The target was MqsA, an HTH-type transcriptional regulator and antitoxin from Pseudomonadota, and the sequence used may cover only part of the protein.

Target sequence: MKHFCLQCDDGTELVHERRDLSIHADEYVDNVAQVSGWHCPVCGECEFDAGEGARYTQALAALRAKANEQRAAAIRATCKNLGLRQAEAGRLLGGGA

The starting design was a 92-residue minibinder: MSKEELIEKIKKLAKENPYNPEVDYYKAFMADAAIELLDEGKTVEEIAEVLEEAYKEIVKMYKELGSPESQPEKNILRNHLKNILEAIEESQ

Structure prediction before any mutation:
């Protein structure tokens, strides 16, 4: 039984194998190890074997949650630093009678 | 499995493992289309043709918009397509 790549939509056949699939969120890059399924050698489409799609999607969600938390932490740090600089500026400007 | 139970399962599939608003919208769209076609009495083969075409149109949009890092999004949608069709086929 042959499996055809839907993304290519030109008769390209998928190959059944285990392949590491790259994932990303913001600047973070990771991979999902040994994804079992039918993979396109041209475009990278994957028709996941049972359970593999959930594993892939959950790994993506985890990476995005990490990226979102890091962004939130960076925003909090920036706000704190701006508050400290404003306090320091206030002492310099207001304290000089 | 009753038609009502199948419809509820398809709705749950669309909400599992949320990714981002765009992909989640497409998952809901594909689920809604499948449910409408089930209500019309379409066969799993007829529903597959419609959903595969919808998936191909979404892929075409990603390509036209120059979204070079859209493979994870397309993989999620491809898996969603498979899950919907498997649920329908198992109910019959």

The site on the target included loop residues L6, Q7, D9 and C43, strand residues H24 and G44 to F48, and a helical face bearing G53, Y56, T57, L60 and R64. The starting binder met it mainly through helices 3 and 4, with N17, Y19 and E69 reaching in from loops. All structures and binding outcomes here came from a structure prediction model, and none was measured experimentally.

## Round 1: N75L

N75L scored far above the starting design and was carried forward. In binder helix 4, N75 had packed against target F48 and Y56 and hydrogen-bonded to Y56. Leucine gave up that bond but kept both aromatic neighbours and added packing against target E45 and C46, suggesting that this spot suited a nonpolar side chain. Nearby, binder Q71 gained hydrogen bonds to target Q7 and the C43 backbone, while binder P72 and I76 drew away from target L60.

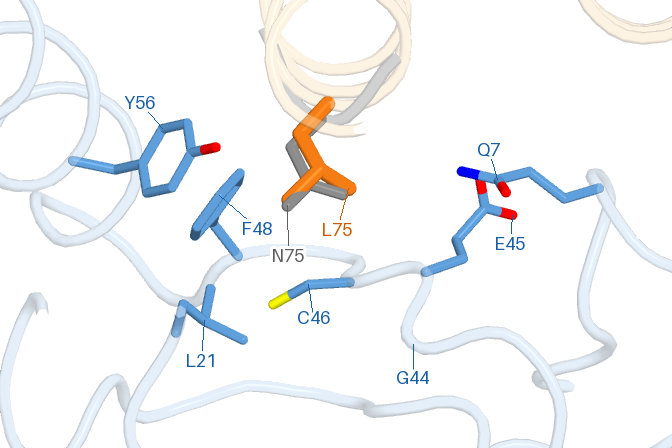
N75L, with the old side chain in gray, the new one in orange and target residues, including E45, C46, F48 and Y56, in blue. Dashes in these pictures mark polar contacts in a single prediction; the text follows the consensus of the predictions, so the two can differ.

## Round 2: K56N

K56N was predicted to be very harmful and was discarded. Binder K56, in helix 3, had lain against target L6 and D9 and formed a salt bridge with D9. With the shorter, neutral asparagine, the model could not place the binder reliably, so the lysine's reach and charge probably helped anchor it.

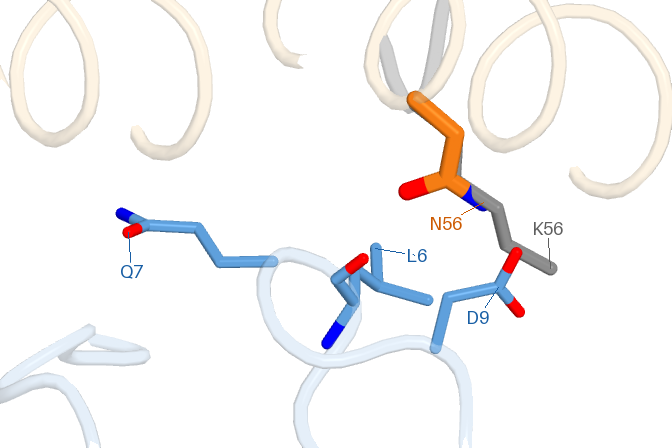
K56N laid onto the earlier design's pose, beside target L6, Q7 and D9.

## Round 3: K12E + P72N

K12E + P72N scored about level with the best design so far and was not kept. Binder position 12, in helix 1, made no lasting target contact with either residue. In helix 4, P72 had rested on target H24, whereas asparagine hydrogen-bonded to the H24 backbone and touched target L60. Binder E69 gained a bond to the backbone of target D26 but also approached its like charge, so gains and costs may have cancelled.

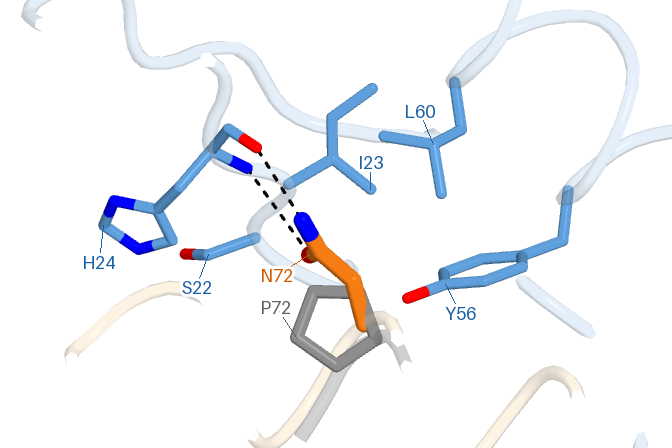
P72N near target H24, Y56 and L60.

## Round 4: N17D + Q71I

N17D + Q71I fell far below the best design so far and was dropped. In a binder loop, D17 packed against target T57, which N17 had only grazed. In helix 4, Q71 had hydrogen-bonded to target Q7 and the backbone of C43 and G44, but isoleucine has no polar group and held no contact there. Those lost bonds were the likelier cause, although this round could not separate the edits.

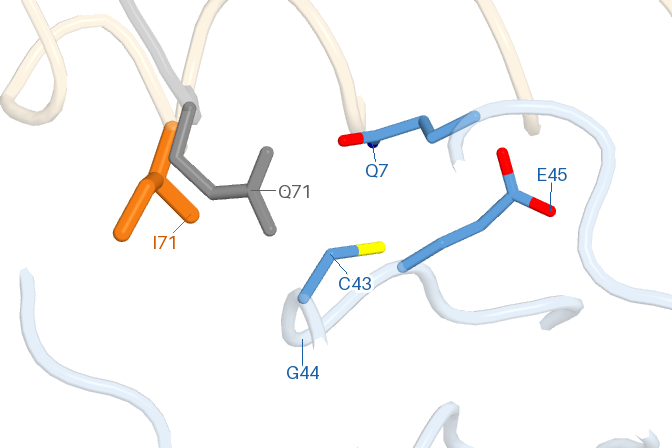
Q71I beside target Q7, C43, G44 and E45.

## Round 5: L75R

The model predicted L75R to be strongly harmful, and leucine stayed. Like leucine, arginine packed against target C46, F48 and Y56. It also reached target L21 and hydrogen-bonded to Y56 and the G44 backbone, but it lost the packing on E45, and binder Q71 lost its own bond to G44. The added bonds probably could not repay the cost of placing a long, charged side chain among largely nonpolar neighbours.

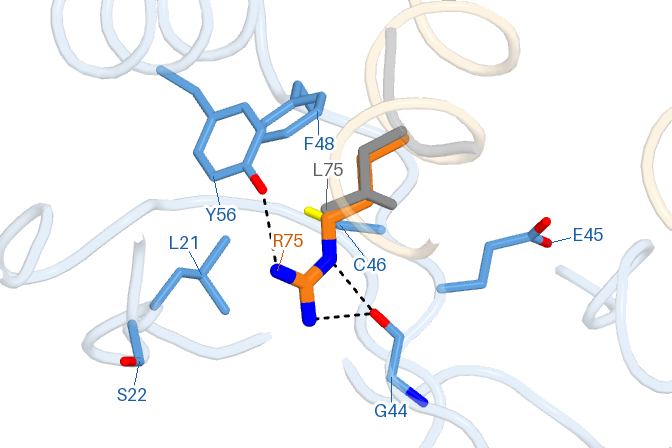
L75R among target L21, G44, C46, F48 and Y56.

## Round 6: I76L

I76L was predicted to be helpful and joined N75L in the best design so far. I76, in binder helix 4, had only brushed target T57 and L60, whereas leucine packed against both and against target Y56. The two side chains are the same size, but leucine branches farther from the backbone, which apparently fitted the target helix better. The backbone of binder E69 also regained a hydrogen bond to target H24.

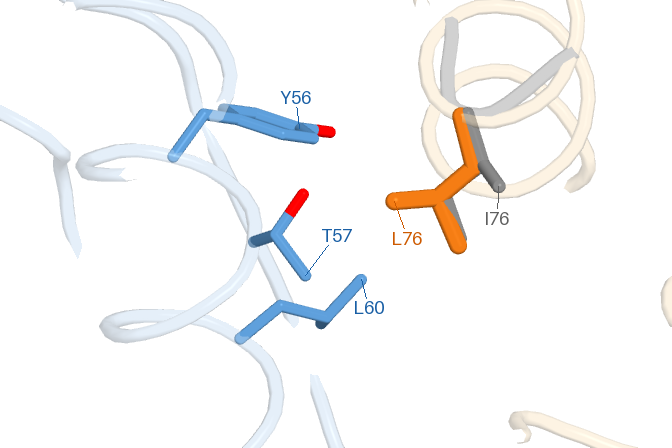
I76L facing target Y56, T57 and L60.

## Round 7: Y55I

Y55I scored far below the best design so far and was rejected. From binder helix 3, Y55 had packed against target L6, Q7 and E45 and hydrogen-bonded to Q7 and E45. Isoleucine left the model without a dependable binding arrangement, presumably because it offered neither the ring's reach nor its hydroxyl.

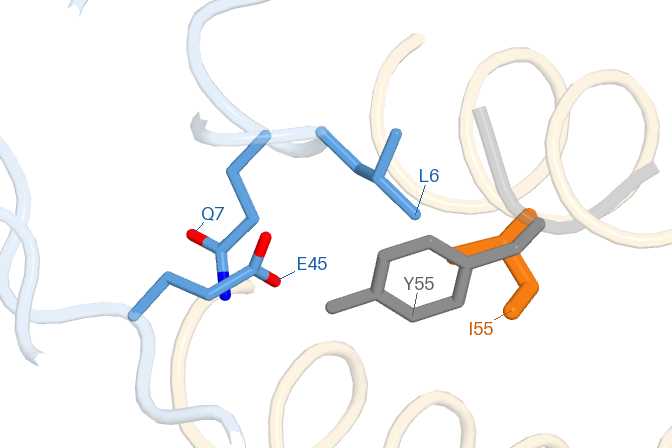
Y55I laid onto the earlier design's pose, beside target L6, Q7 and E45.

## Round 8: Y55F

Y55F was predicted to be harmful, so tyrosine was retained. Phenylalanine still packed against target L6 and Q7 but lost the hydrogen bonds and all contact with target E45. Since the two residues differ only by a hydroxyl, that group appeared to matter in its own right. The smaller penalty than for isoleucine suggested that the ring contributed too.

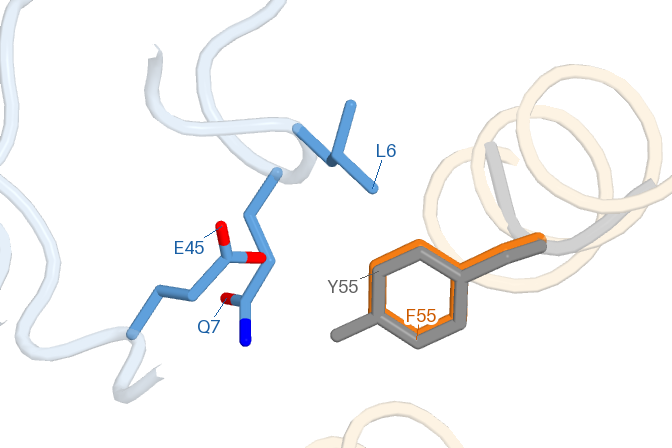
Y55F next to target L6, Q7 and E45.

## Round 9: P21E

P21E was predicted to be harmless but brought no gain and was not adopted. Neither proline nor glutamate at this position in binder helix 2 made sustained contact with the target, consistent with the unchanged outcome.

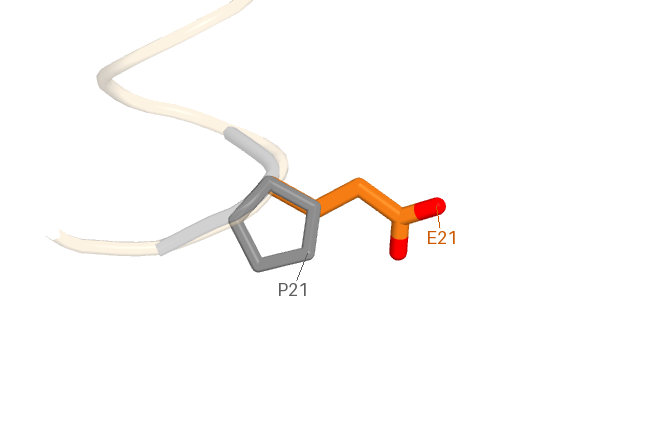
P21E, with no target residue close enough to be drawn.

## Round 10: Q71K + L75F

Together, Q71K + L75F scored far below the best design so far, and both were dropped. Binder K71 kept none of the glutamine's bonds to target Q7, C43 and G44. F75 retained the leucine's contacts and added target L21, while binder Y55 lost its hold on target Q7. The missing polar contacts could explain the decline, but the larger ring may also have shifted the fit, and its own effect remained unknown.

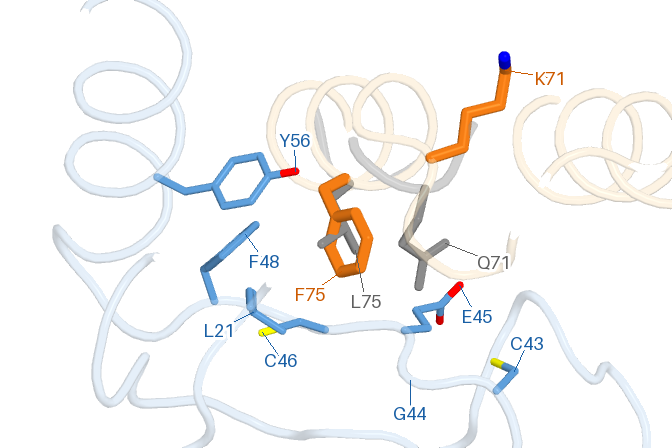
Q71K + L75F near target L21, C43, G44, F48 and Y56.

## Round 11: K82M

K82M scored below the best design so far and was set aside. K82, in binder helix 4, had packed against target F48, and methionine touched both F48 and E47. The contacts did not explain the decline, though removing a positive charge near the acidic E47 may have played a part.

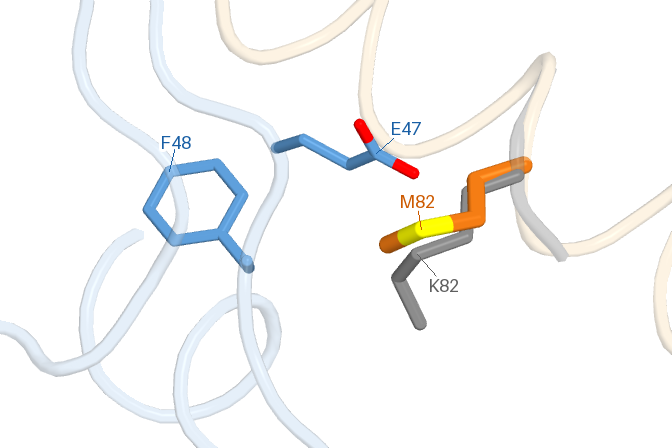
K82M beside target E47 and F48.

## Round 12: M61E

M61E left the prediction essentially unchanged and was not carried forward. Although position 61 lay in binder helix 3, neither side chain engaged the target consistently, which probably explained why the added charge was tolerated.

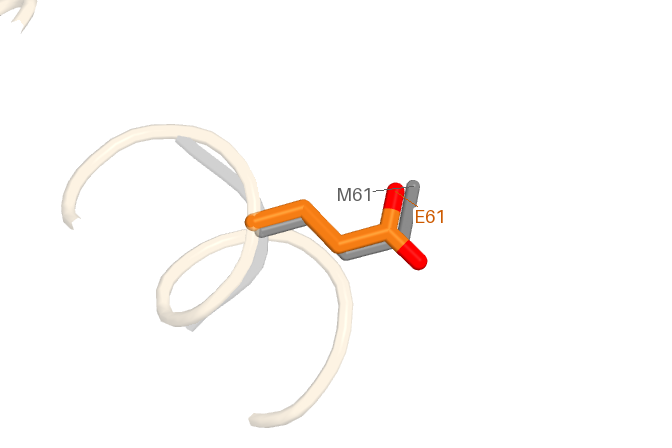
M61E, with no target residue near enough to be shown.

## Round 13: L81F

L81F was predicted to do harm and was not kept. L81, in binder helix 4, had made only glancing contact with target L6, whereas phenylalanine packed against it. No contact was lost to account for the result, and closer packing alone did not improve the design.

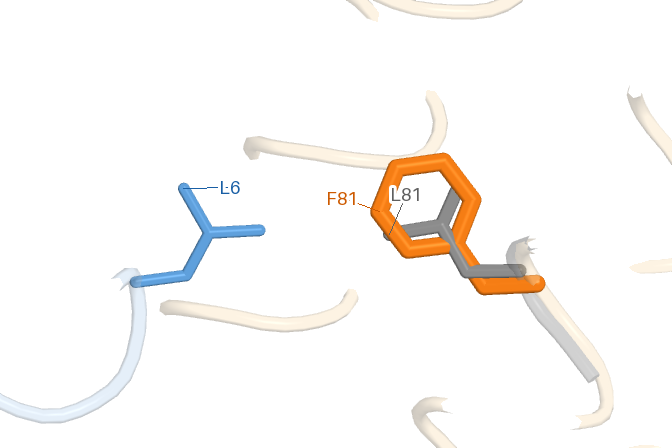
L81F next to target L6.

## Round 14: A54K + N79I

A54K + N79I scored above the best design so far, and both edits were carried forward. Binder position 54, in helix 3, had no stable target contact before or after. In helix 4, N79 had packed only against target F48, while isoleucine also covered G53 and Y56. Binder K82 gained a hydrogen bond to the F48 backbone as well. Nonpolar packing over the glycine and its aromatic neighbours was the more plausible source of the gain, but neither edit was tested alone.

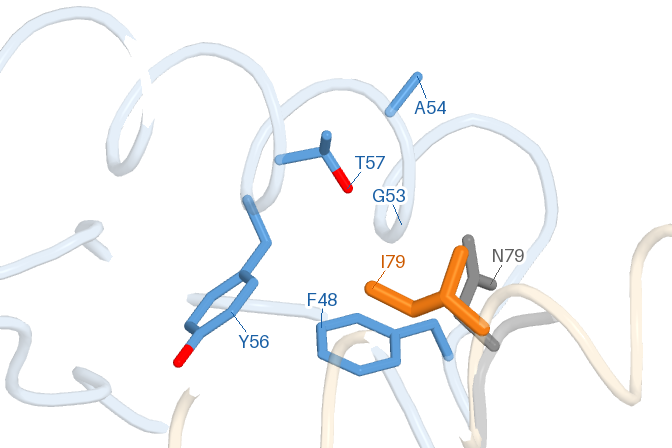
N79I facing target F48, G53 and Y56.

## Round 15: Q71I

On its own, Q71I was predicted to be severely harmful, and glutamine remained. Isoleucine again lost the bonds to target Q7, C43 and G44. Binder Y55 also let go of target Q7, and binder E69 lost its bond to target H24. This showed that Q71I needed no accompanying edit to cause a large drop, and suggested that the glutamine steadied neighbouring contacts.

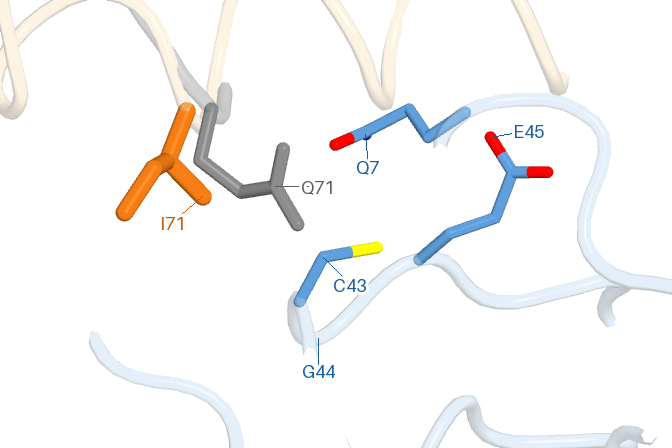
Q71I near target Q7, C43 and G44.

## Round 16: Y55L

Y55L landed far below the best design so far and was discarded. Leucine maintained none of the tyrosine's contacts with target L6, Q7 and E45. Binder Q71 also lost its bond to the target C43 backbone, and binder R78 left target L6, though it gained a salt bridge with target E45. As with isoleucine, a shorter aliphatic side chain seemed unable to replace the ring and hydroxyl.

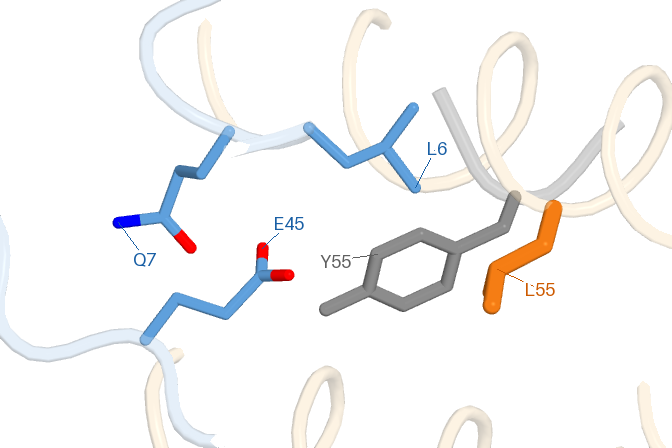
Y55L beside target L6, Q7 and E45.

## Round 17: V59L + I79N

V59L + I79N was predicted to be harmful, and neither edit was kept. In binder helix 3, L59 packed against target Q7 as valine had, but binder Y55 lost contact with Q7 and binder K56 with target L6. Asparagine at binder position 79 still touched target F48 and G53 but no longer Y56. The result agreed with a preference for isoleucine there, although crowding by the larger L59 could also have been responsible.

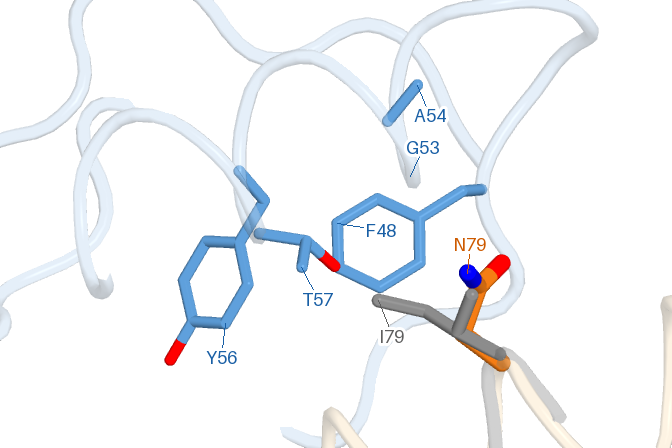
I79N near target F48, G53 and Y56.

## The resulting design

The best design overall came from round 14 and carried A54K + N75L + I76L + N79I. It scored far above the starting design, and its interface was predicted with confidence.

Final sequence: MSKEELIEKIKKLAKENPYNPEVDYYKAFMADAAIELLDEGKTVEEIAEVLEEKYKEIVKMYKELGSPESQPEKLLLRIHLKNILEAIEESQ

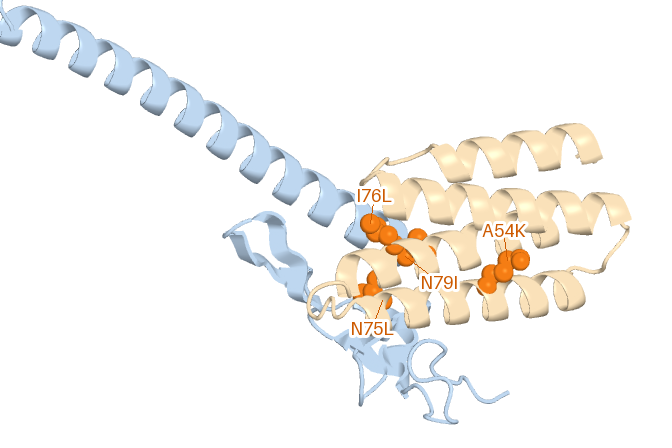
The whole final complex, with the target in pale blue, the binder in pale orange and side chains that differ from the start as orange spheres.

## What the target wanted from a binder

The predictions favored medium-sized nonpolar side chains on binder helix 4, facing the target patch around F48, Y56 and L60. Leucine at 75 gave the largest gain, and leucine at 76 added to it. Isoleucine at 79 fitted the same pattern, though it was supported only by paired edits.

Around target Q7, D9 and C43 to E45, the predictions favored specific polar groups. Binder position 55 called for tyrosine, with both ring and hydroxyl, 56 for a long, positively charged side chain, and 71 for glutamine, whose amide could bond to the target backbone. Binder Y19 against target L60 and R64, and the salt bridge from binder R78 to target E47, also belonged to the final interface but were never edited.

The edits to avoid were those that removed these polar anchors or put arginine at binder position 75. Extra contacts were no guarantee of better predicted binding, as L81F and K82M showed, and edits away from the interface at binder positions 21 and 61 made little difference.